# Side-chain swaps in a nanobody against a RING-type E3 ubiquitin transferase

The target is a RING-type E3 ubiquitin transferase from Pentapetalae, possibly a single domain of it: MAPLLSAAEQAEQLKQDGINYFQKNRFAAAIDAYTEAITLCPNVPIYWTNRALCHRKRDDWTRVEEDCRRAIQ

The starting nanobody, numbered sequentially along its chain: EVKLVESGGGLVQPGGSLRLSCAASGSVSRILIGGWYRQTPGKQRDLVADITSDEMIDYGDSVKGRFTISRDNTKNTVYLQMNSLKPEDTAVYYCYGFVRGSRFYWGQGTQVTVSS

The predicted pose of the binder on its target:
């Protein structure tokens, strides 16, 4: 195993963690995983739109809109 | 001006299938999140399905396993394949989407009727 993952590799793993949490209906955990992915790589639109879908599950349309707007960089 | 144009509804017998589509018109902008809610008279809108640009998907419990949502990015269109339809699926189906560079849009609604 490579002990030195790049920020991009770490962010992609966090995206996978977020997807797994989402599939188990653990939306707060999924949001946390996507948030950490965004912190590492803020210019990856997919991390924002996936977090937006988590907010949609919670009927938080304000945060859905915010994340979707941030995804268009 | 961006609009979401729905098509594909109609009348079908129980056990039948329909395919709905929802296309962003008048824009080159991409749908970032899109999907369907449905509403029967006197009830709140219920999630049917939605999908992100990365194809992360969610289904409402009552349709999981029978409906399939997909997207075609070259046509800026989201599709809902509805199989094994039941009378309980009768509703007005509203597509929604967040179009890049803009805001949320709702379609006009399309009637799906499953007669028994």
């Amino acid at each position: 195993m490579a002990p030195l993952l790049s920020a991009a590799e770490q962010a992609e793993q966090l995206k996978q963690d977020g997807i797994n949490y989402f599939q188990k209906n653990r939306f707060a955990a999924a949001i946390d995983a996507y948030t950490e992915a965004i912190t590492l790589c803020p210019n990856v639109p997919i991390y924002w739109t996936n977090r937006a879908l988590c907010h949609r599950k919670r009927d938080d349309w304000t945060r859905v809109e915010e994340d979707c707007r941030r995804a268009i960089q | 001006e961006v609009k979401l144009v729905e098509s594909g509804g109609g009348l079908v017998q129980p056990g039948g299938s329909l395919r709905l589509s929802c296309a962003a018109s008048g824009s080159v902008s991409r749908i970032l999140i899109g999907g369907w809610y449905r509403q029967t008279p006197g009830k709140q809108r219920d999630l049917v399905a939605d999908i992100t640009s990365d194809e992360m998907i969610d289904y409402g419990d009552s349709v999981k396993g029978r409906f399939t949502i997909s997207r075609d990015n070259t046509k800026n269109t989201v599709y809902l394949q509805m199989n094994s339809l039941k009378p309980e699926d009768t509703a007005v189906y509203y597509c929604y989407g967040f179009v890049r560079g803009s805001r949320f849009y709702w379609g006009q609604g399309t009637q799906v009727t499953v007669s028994s």

Nothing here was measured in a lab: all structures and changes in binding are a model's predictions.

## D50Q, S53L and F104K

In the nanobody's CDR2, Asp50 forms a salt bridge with target Arg56, and Ser53 grazes target Thr49. In CDR3, Phe104 rests against target Trp61, Val64 and Glu65.

The mutant is predicted to bind much more weakly, so the starting design remains the incumbent, the best so far. No reliable pose emerges. Losing a charge pair or placing lysine against a largely nonpolar patch could be responsible, but the swaps cannot be judged separately.

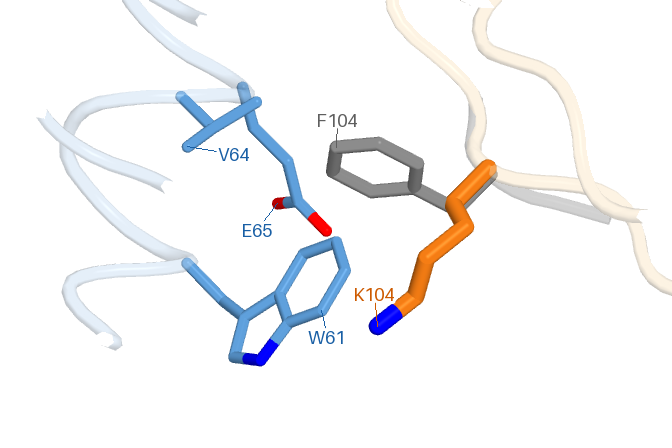
F104K beside target Trp61, Val64 and Glu65, with the old side chain gray, the new one orange and target residues blue. These views use one predicted model apiece and draw its polar contacts as dashes; some don't hold up in repeat predictions, and the text doesn't count them.

## S29Y, T52V and E55D

Binder Thr52, in CDR2, hydrogen-bonds to target Asn50 and touches Leu53. Neither Ser29 in CDR1 nor Glu55 in CDR2 has a steady partner.

This mutant is predicted to bind more tightly and becomes the incumbent. Val52 lies against target Thr49 and Leu53, binder Asp55 and Met56 reach target Ile19, and Tyr29 stays free. Better nonpolar packing may outweigh the lost contacts, which include the hydrogen bond and a salt bridge from binder Asp54 to target Lys15.

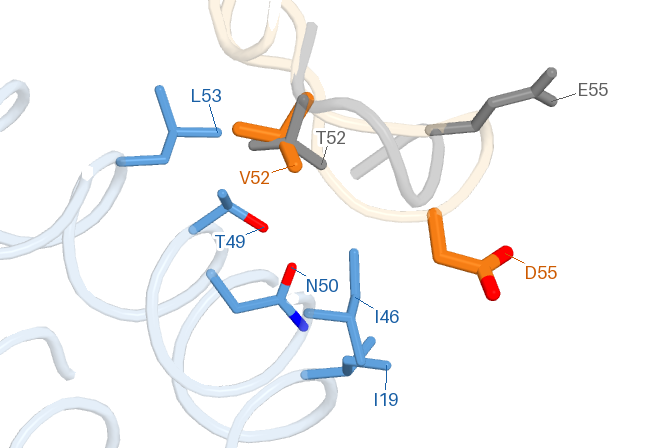
T52V and E55D with target Ile19, Thr49, Asn50 and Leu53.

## V52T

This swap restores threonine where binder Val52 touches target Thr49 and Leu53.

Much weaker binding is predicted, with no dependable pose, and Val52 stays. The side chains are alike in shape, so replacing a methyl with a hydroxyl probably spoils a nonpolar contact. Threonine did allow a pose in the starting design, which suggests that the preference depends on the accompanying swaps.

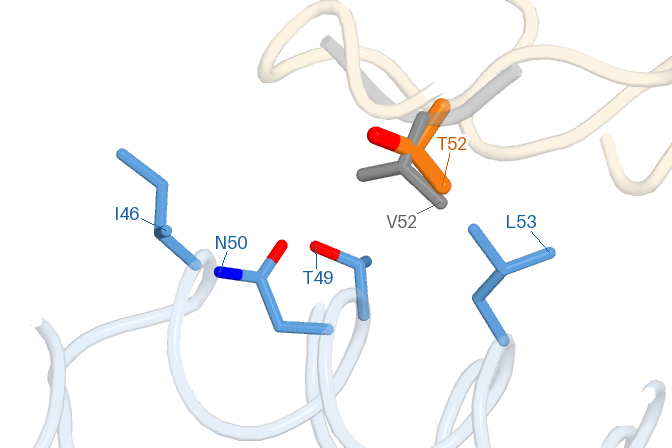
V52T among target Ile46, Thr49, Asn50 and Leu53.

## D58S

Asp58, in the binder's CDR2, forms salt bridges with target Arg56 and Lys57.

With serine here, the nanobody is predicted to bind more tightly, and the swap is carried forward. Ser58 hydrogen-bonds to target Lys57 and still lies against it, although binder Tyr37 loses touch with target Trp61. A salt bridge does not always repay the cost of stripping water from its charges, and a small neutral group may fit here more cheaply.

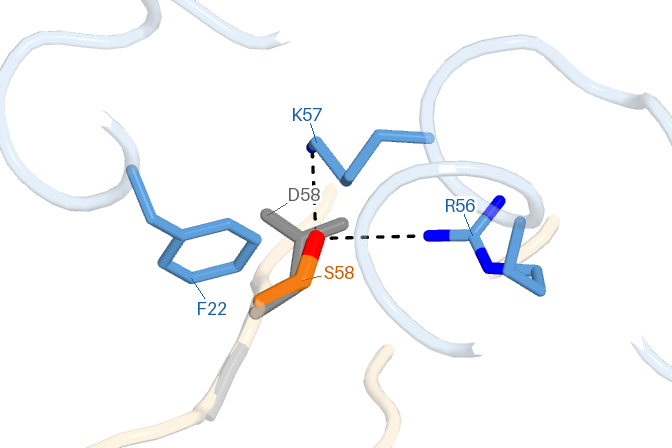
D58S near target Phe22, Arg56 and Lys57.

## V52Q, D55S and Y96E

Binder Val52 contacts target Thr49 and Leu53, while Asp55 touches target Ile19 and makes a backbone hydrogen bond with Gln23. Tyr96, at the base of CDR3, leans on target Trp61.

The trio is predicted to bind far more weakly and is dropped. The model cannot place it with confidence. Glutamine and glutamate both bring polar groups to hydrophobic contacts, a plausible cause, though no single swap can be blamed.

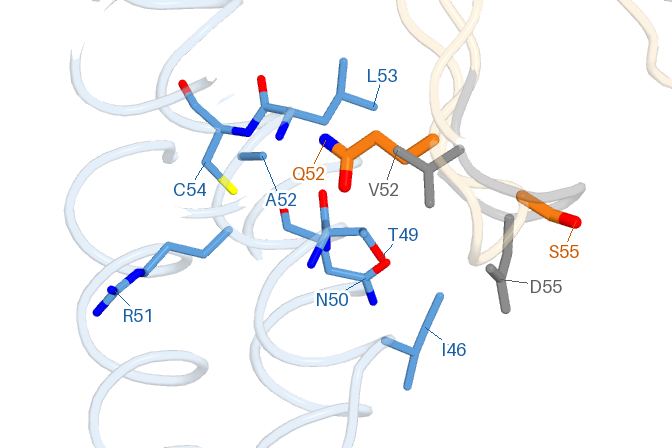
V52Q and D55S overlaid on the incumbent's pose, near target Thr49, Asn50 and Leu53.

## D50N

Binder Asp50 sits against target Leu53 and pairs with the positive charge of Arg56.

The incumbent holds, as the mutant is predicted to bind much more weakly and has no trustworthy pose. Asparagine keeps nearly the same shape but lacks the charge, so this salt bridge seems to matter in a way that those from binder position 58 do not.

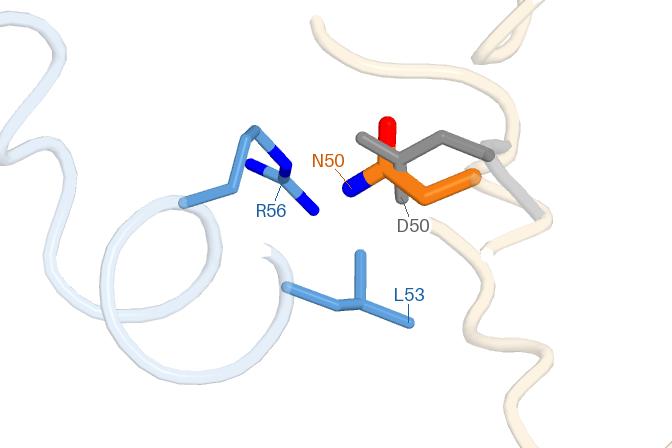
D50N laid onto the incumbent's pose, with target Leu53 and Arg56.

## I33V, F98R and F104M

Binder Ile33, in CDR1, touches target Leu53. In CDR3, Phe98 covers target Glu65, Cys68 and Arg69, and Phe104 meets Trp61, Val64 and Glu65.

Together these swaps are predicted to bind far more weakly, and none is kept. No convincing complex forms. The mutant gives up aromatic surface and may put a positive charge close to target Arg69, either of which could contribute.

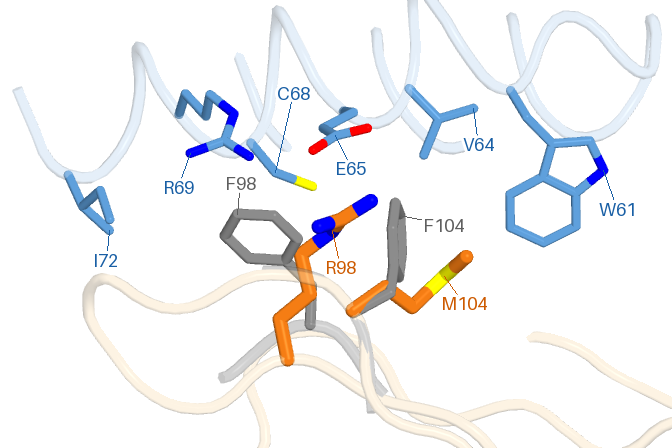
F98R and F104M superimposed on the incumbent's pose, along target Trp61, Glu65, Cys68 and Arg69.

## Y96W

The ring of binder Tyr96 rests on target Trp61.

Tryptophan is predicted to bind more weakly, leaving tyrosine in place. Trp96 touches target Arg56 as well as Trp61, and binder Ile33 gains target Ala52. However, binder Leu47 loses target Arg56 and binder Phe98 loses target Arg69. The larger ring may win its contact by displacing other parts of the interface.

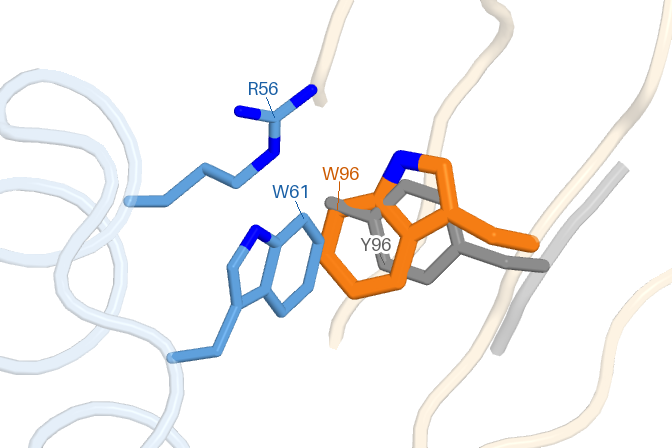
Y96W next to target Arg56 and Trp61.

## D50S

Serine replaces binder Asp50, the salt-bridge partner of target Arg56 and a neighbor of Leu53.

The prediction is for much weaker binding, without a settled pose, so aspartate stays. Mutants with glutamine, asparagine and serine here have all fared alike despite their different sizes, pointing to the missing negative charge.

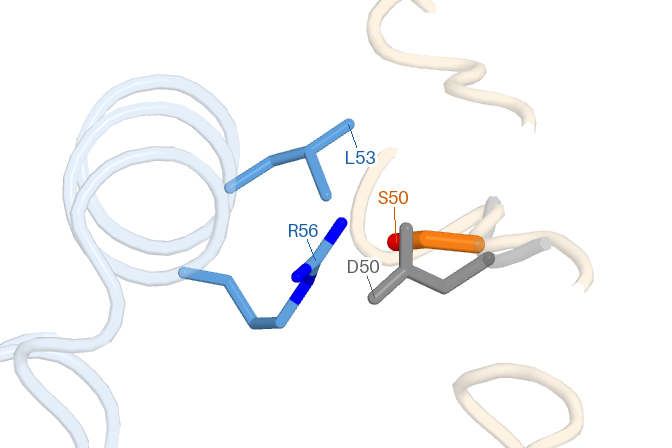
D50S placed on the incumbent's pose, facing target Leu53 and Arg56.

## F104I

Binder Phe104 spreads across target Trp61, Val64 and Glu65.

The isoleucine mutant is predicted to bind more tightly and takes over as the incumbent. Ile104 itself touches only target Trp61, but binder Ile33 gains target Ala52 and Cys68, and framework Tyr37 regains target Trp61. Binder Phe98 and Ser102 give up some contact with target Arg69. A compact, branched hydrophobe may let the surrounding surfaces settle closer together.

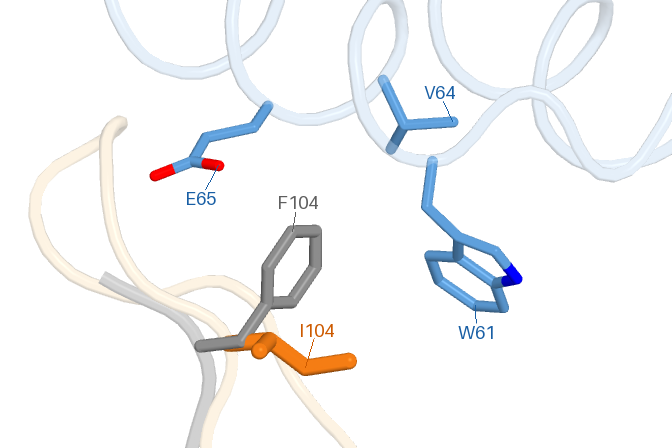
F104I with target Trp61, Val64 and Glu65.

## V99A

Val99, in the binder's CDR3, makes no lasting contact with the target.

Trimming it gives a mutant predicted to bind much more weakly, and the incumbent stands. Ala99 is also out of contact, while target Arg56 trades a hydrogen bond with binder Ser58 for one with Tyr37. That hardly explains so large a loss; valine may help hold the loop in shape.

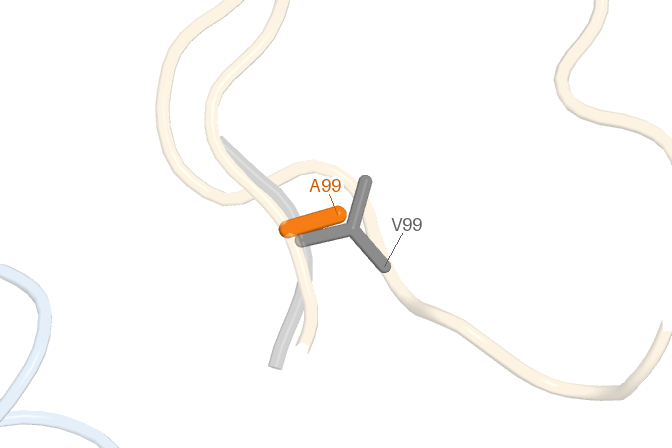
V99A, with no target residue near enough to draw.

## L32Y, S58A and G101N

Binder Leu32, in CDR1, touches target Thr49 and Cys68. Ser58 hydrogen-bonds to target Arg56 and Lys57, and Gly101 in CDR3 just brushes target Ile72.

This combination is predicted to bind far more weakly and is set aside. Tyr32 leaves leucine's partners for target Ile72, Ala58 touches Lys57 without hydrogen bonding, and Asn101 finds no steady partner. Lost packing and the missing serine hydroxyl are both possible causes.

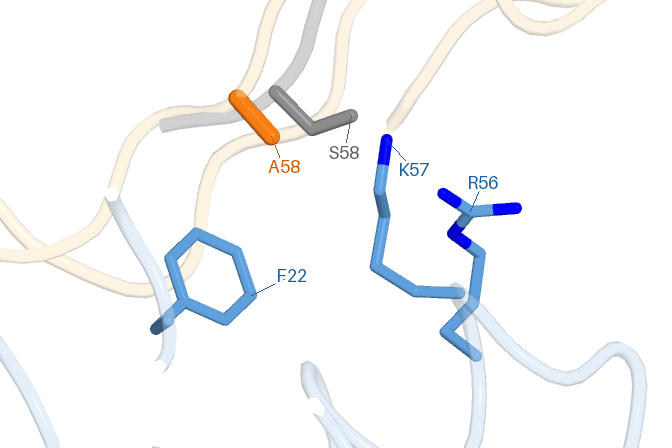
S58A beside target Phe22, Arg56 and Lys57.

## Y29S, S58D and S102R

Binder Tyr29 has no steady contact, Ser58 hydrogen-bonds to target Arg56 and Lys57, and Ser102 in CDR3 lies against target Arg69.

The incumbent survives, since the mutant is predicted to bind much more weakly. Ser29 remains unengaged, Asp58 recovers its salt bridges, and Arg102 makes a backbone hydrogen bond with target Arg69. Aspartate was already the poorer choice at binder position 58, and bringing two arginines together may add repulsion.

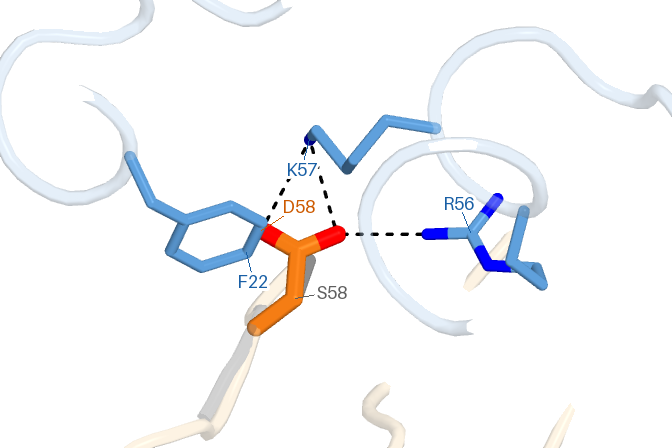
S58D with target Phe22, Arg56 and Lys57.

## G101S

Binder Gly101 only skims target Ile72.

Adding a serine side chain is predicted to make the nanobody bind more weakly, so glycine is retained. Ser101 skims the same residue, and the contacts offer no explanation. The loop may need a backbone turn that glycine adopts more easily.

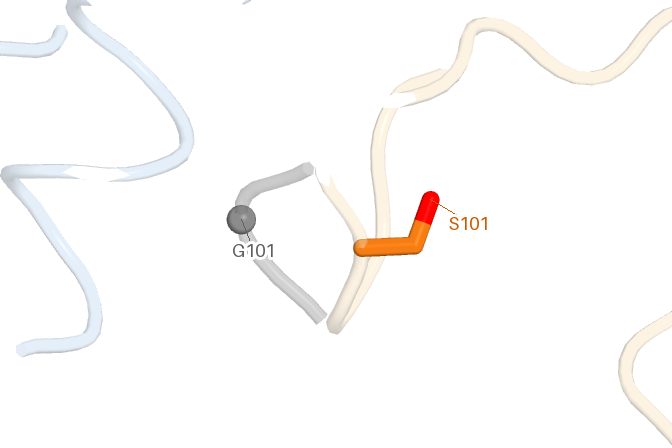
G101S with the incumbent laid onto the mutant's pose, and no target residue within drawing range.

## V28T

Val28, in the binder's CDR1, has no steady target partner.

The mutant is predicted to bind about as tightly as the incumbent, which keeps its place. Thr28 has no partner either. The same chemical change that was costly at binder position 52 seems harmless away from the interface.

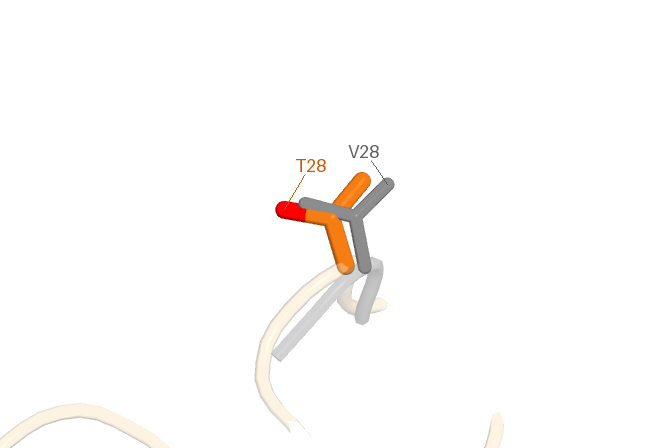
V28T, with no target residue close enough to show.

## S102Y

Binder Ser102 rests against target Arg69.

With tyrosine in its place, the design is predicted to bind far more weakly and is discarded. Tyr102 holds no steady contact with the target. The bulky ring may not fit beside that arginine, forcing this part of CDR3 away.

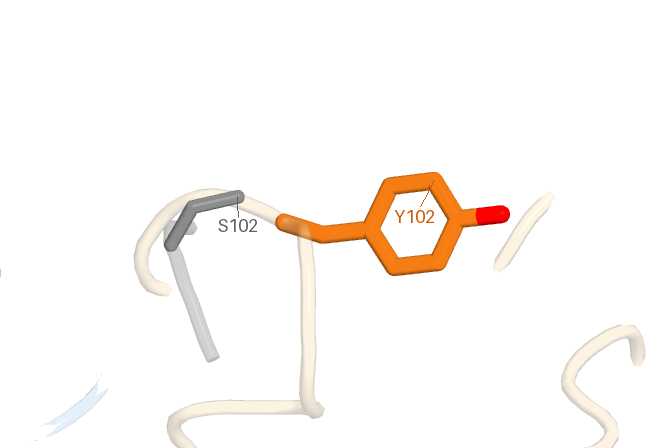
S102Y with the incumbent overlaid on the mutant's pose, and no target residue near enough to appear.

## S58R, F98L and G101L

Binder Ser58 hydrogen-bonds to target Arg56 and Lys57. Phe98 spans target Trp61, Val64, Glu65 and Cys68, and Gly101 lightly touches target Ile72.

These swaps are predicted to bind much more weakly, and the incumbent is unchanged. No pose is credible. Arginine would face positive charges, Leu98 offers less surface than the ring, and Leu101 removes a flexible glycine, so any of them could be at fault.

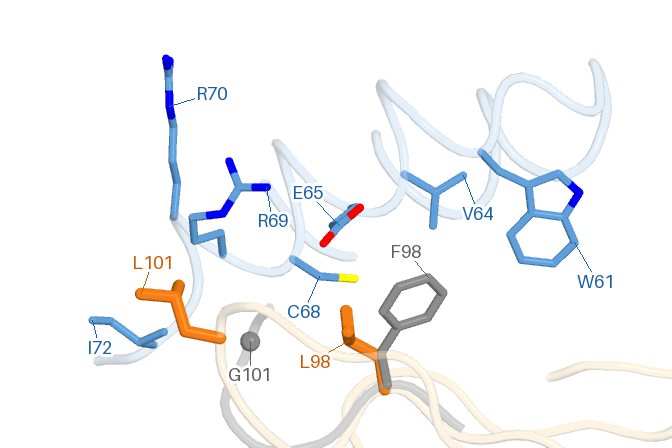
F98L and G101L set onto the incumbent's pose, near target Trp61, Val64, Glu65, Cys68 and Ile72.

## R30G, R100G and S102E

Binder Arg30 in CDR1 and Arg100 in CDR3 have no steady partners, while Ser102 touches target Arg69.

Tighter binding is predicted, making this mutant the incumbent. Glu102 forms a salt bridge and a backbone hydrogen bond with target Arg69. Gly30 stays free and Gly100 grazes target Ile72. Binder Tyr29 now reaches Ile72 too, and binder Ile33 gains target Arg56 and Val64 as Phe98 withdraws from Trp61 and Val64. The new charge pair is an appealing explanation, but shedding arginines near a positively charged surface may also help.

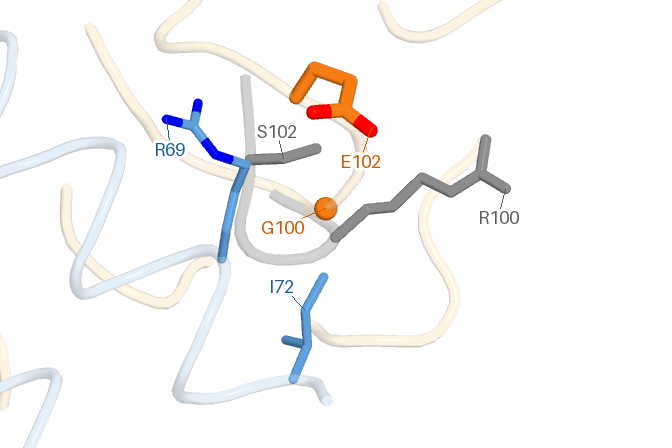
S102E and R100G with target Arg69 and Ile72.

## Y29F, I33L and S58D

Binder Tyr29 touches target Ile72, and Ile33 nestles among target Leu53, Arg56, Val64 and Cys68. Ser58 hydrogen-bonds to target Lys57.

The mutant is predicted to bind more weakly and is not adopted. Phe29 keeps its contact and Asp58 forms salt bridges again, but Leu33 retains only target Cys68, and binder Asp55 loses target Ile19. Leucine's different branching may fit poorly, though the return of aspartate could also account for the decline.

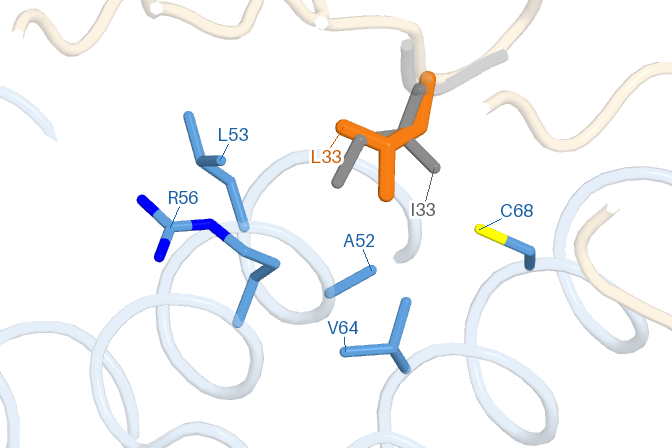
I33L among target Ala52, Leu53, Arg56, Val64 and Cys68.

## The resulting design

The best design overall carries S29Y, R30G, T52V, E55D, D58S, R100G, S102E and F104I. It is predicted to bind much more tightly than the starting nanobody, and its interface is modelled with confidence.

Its sequence is: EVKLVESGGGLVQPGGSLRLSCAASGSVYGILIGGWYRQTPGKQRDLVADIVSDDMISYGDSVKGRFTISRDNTKNTVYLQMNSLKPEDTAVYYCYGFVGGERIYWGQGTQVTVSS

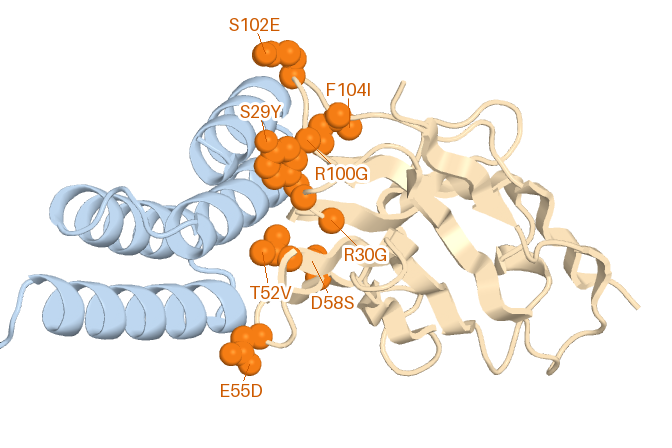
The whole final complex, with the target pale blue, the binder pale orange and the side chains that differ from the start as orange spheres.

## What this target wants from a binder

The predictions favor a negative charge at binder position 50, facing target Arg56. Glutamate at binder position 102, opposite target Arg69, also suits, though it was never tested alone. At position 58, beside target Lys57, small neutral serine is preferred to aspartate despite the salt bridges it gives up.

Elsewhere, the predictions favor well-fitted hydrophobic side chains on the target's helices. Binder Val52 covers target Thr49 and Leu53, while binder Ile104 and Tyr96 meet target Trp61. Binder Leu32, Ile33, Met56 and Phe98 complete the packing from target Ile19 through Leu53 to Cys68 and Ile72, although their individual worth is untested.

The swaps to avoid, by these predictions, are those that neutralize binder Asp50, make position 52 polar, or put larger rings at positions 96 and 102. Adding arginine near the target's positive charges also looks unfavorable, on evidence from combined swaps only. Binder Val99 and Gly101 are best left alone: they scarcely meet the target, yet changing either weakens predicted binding.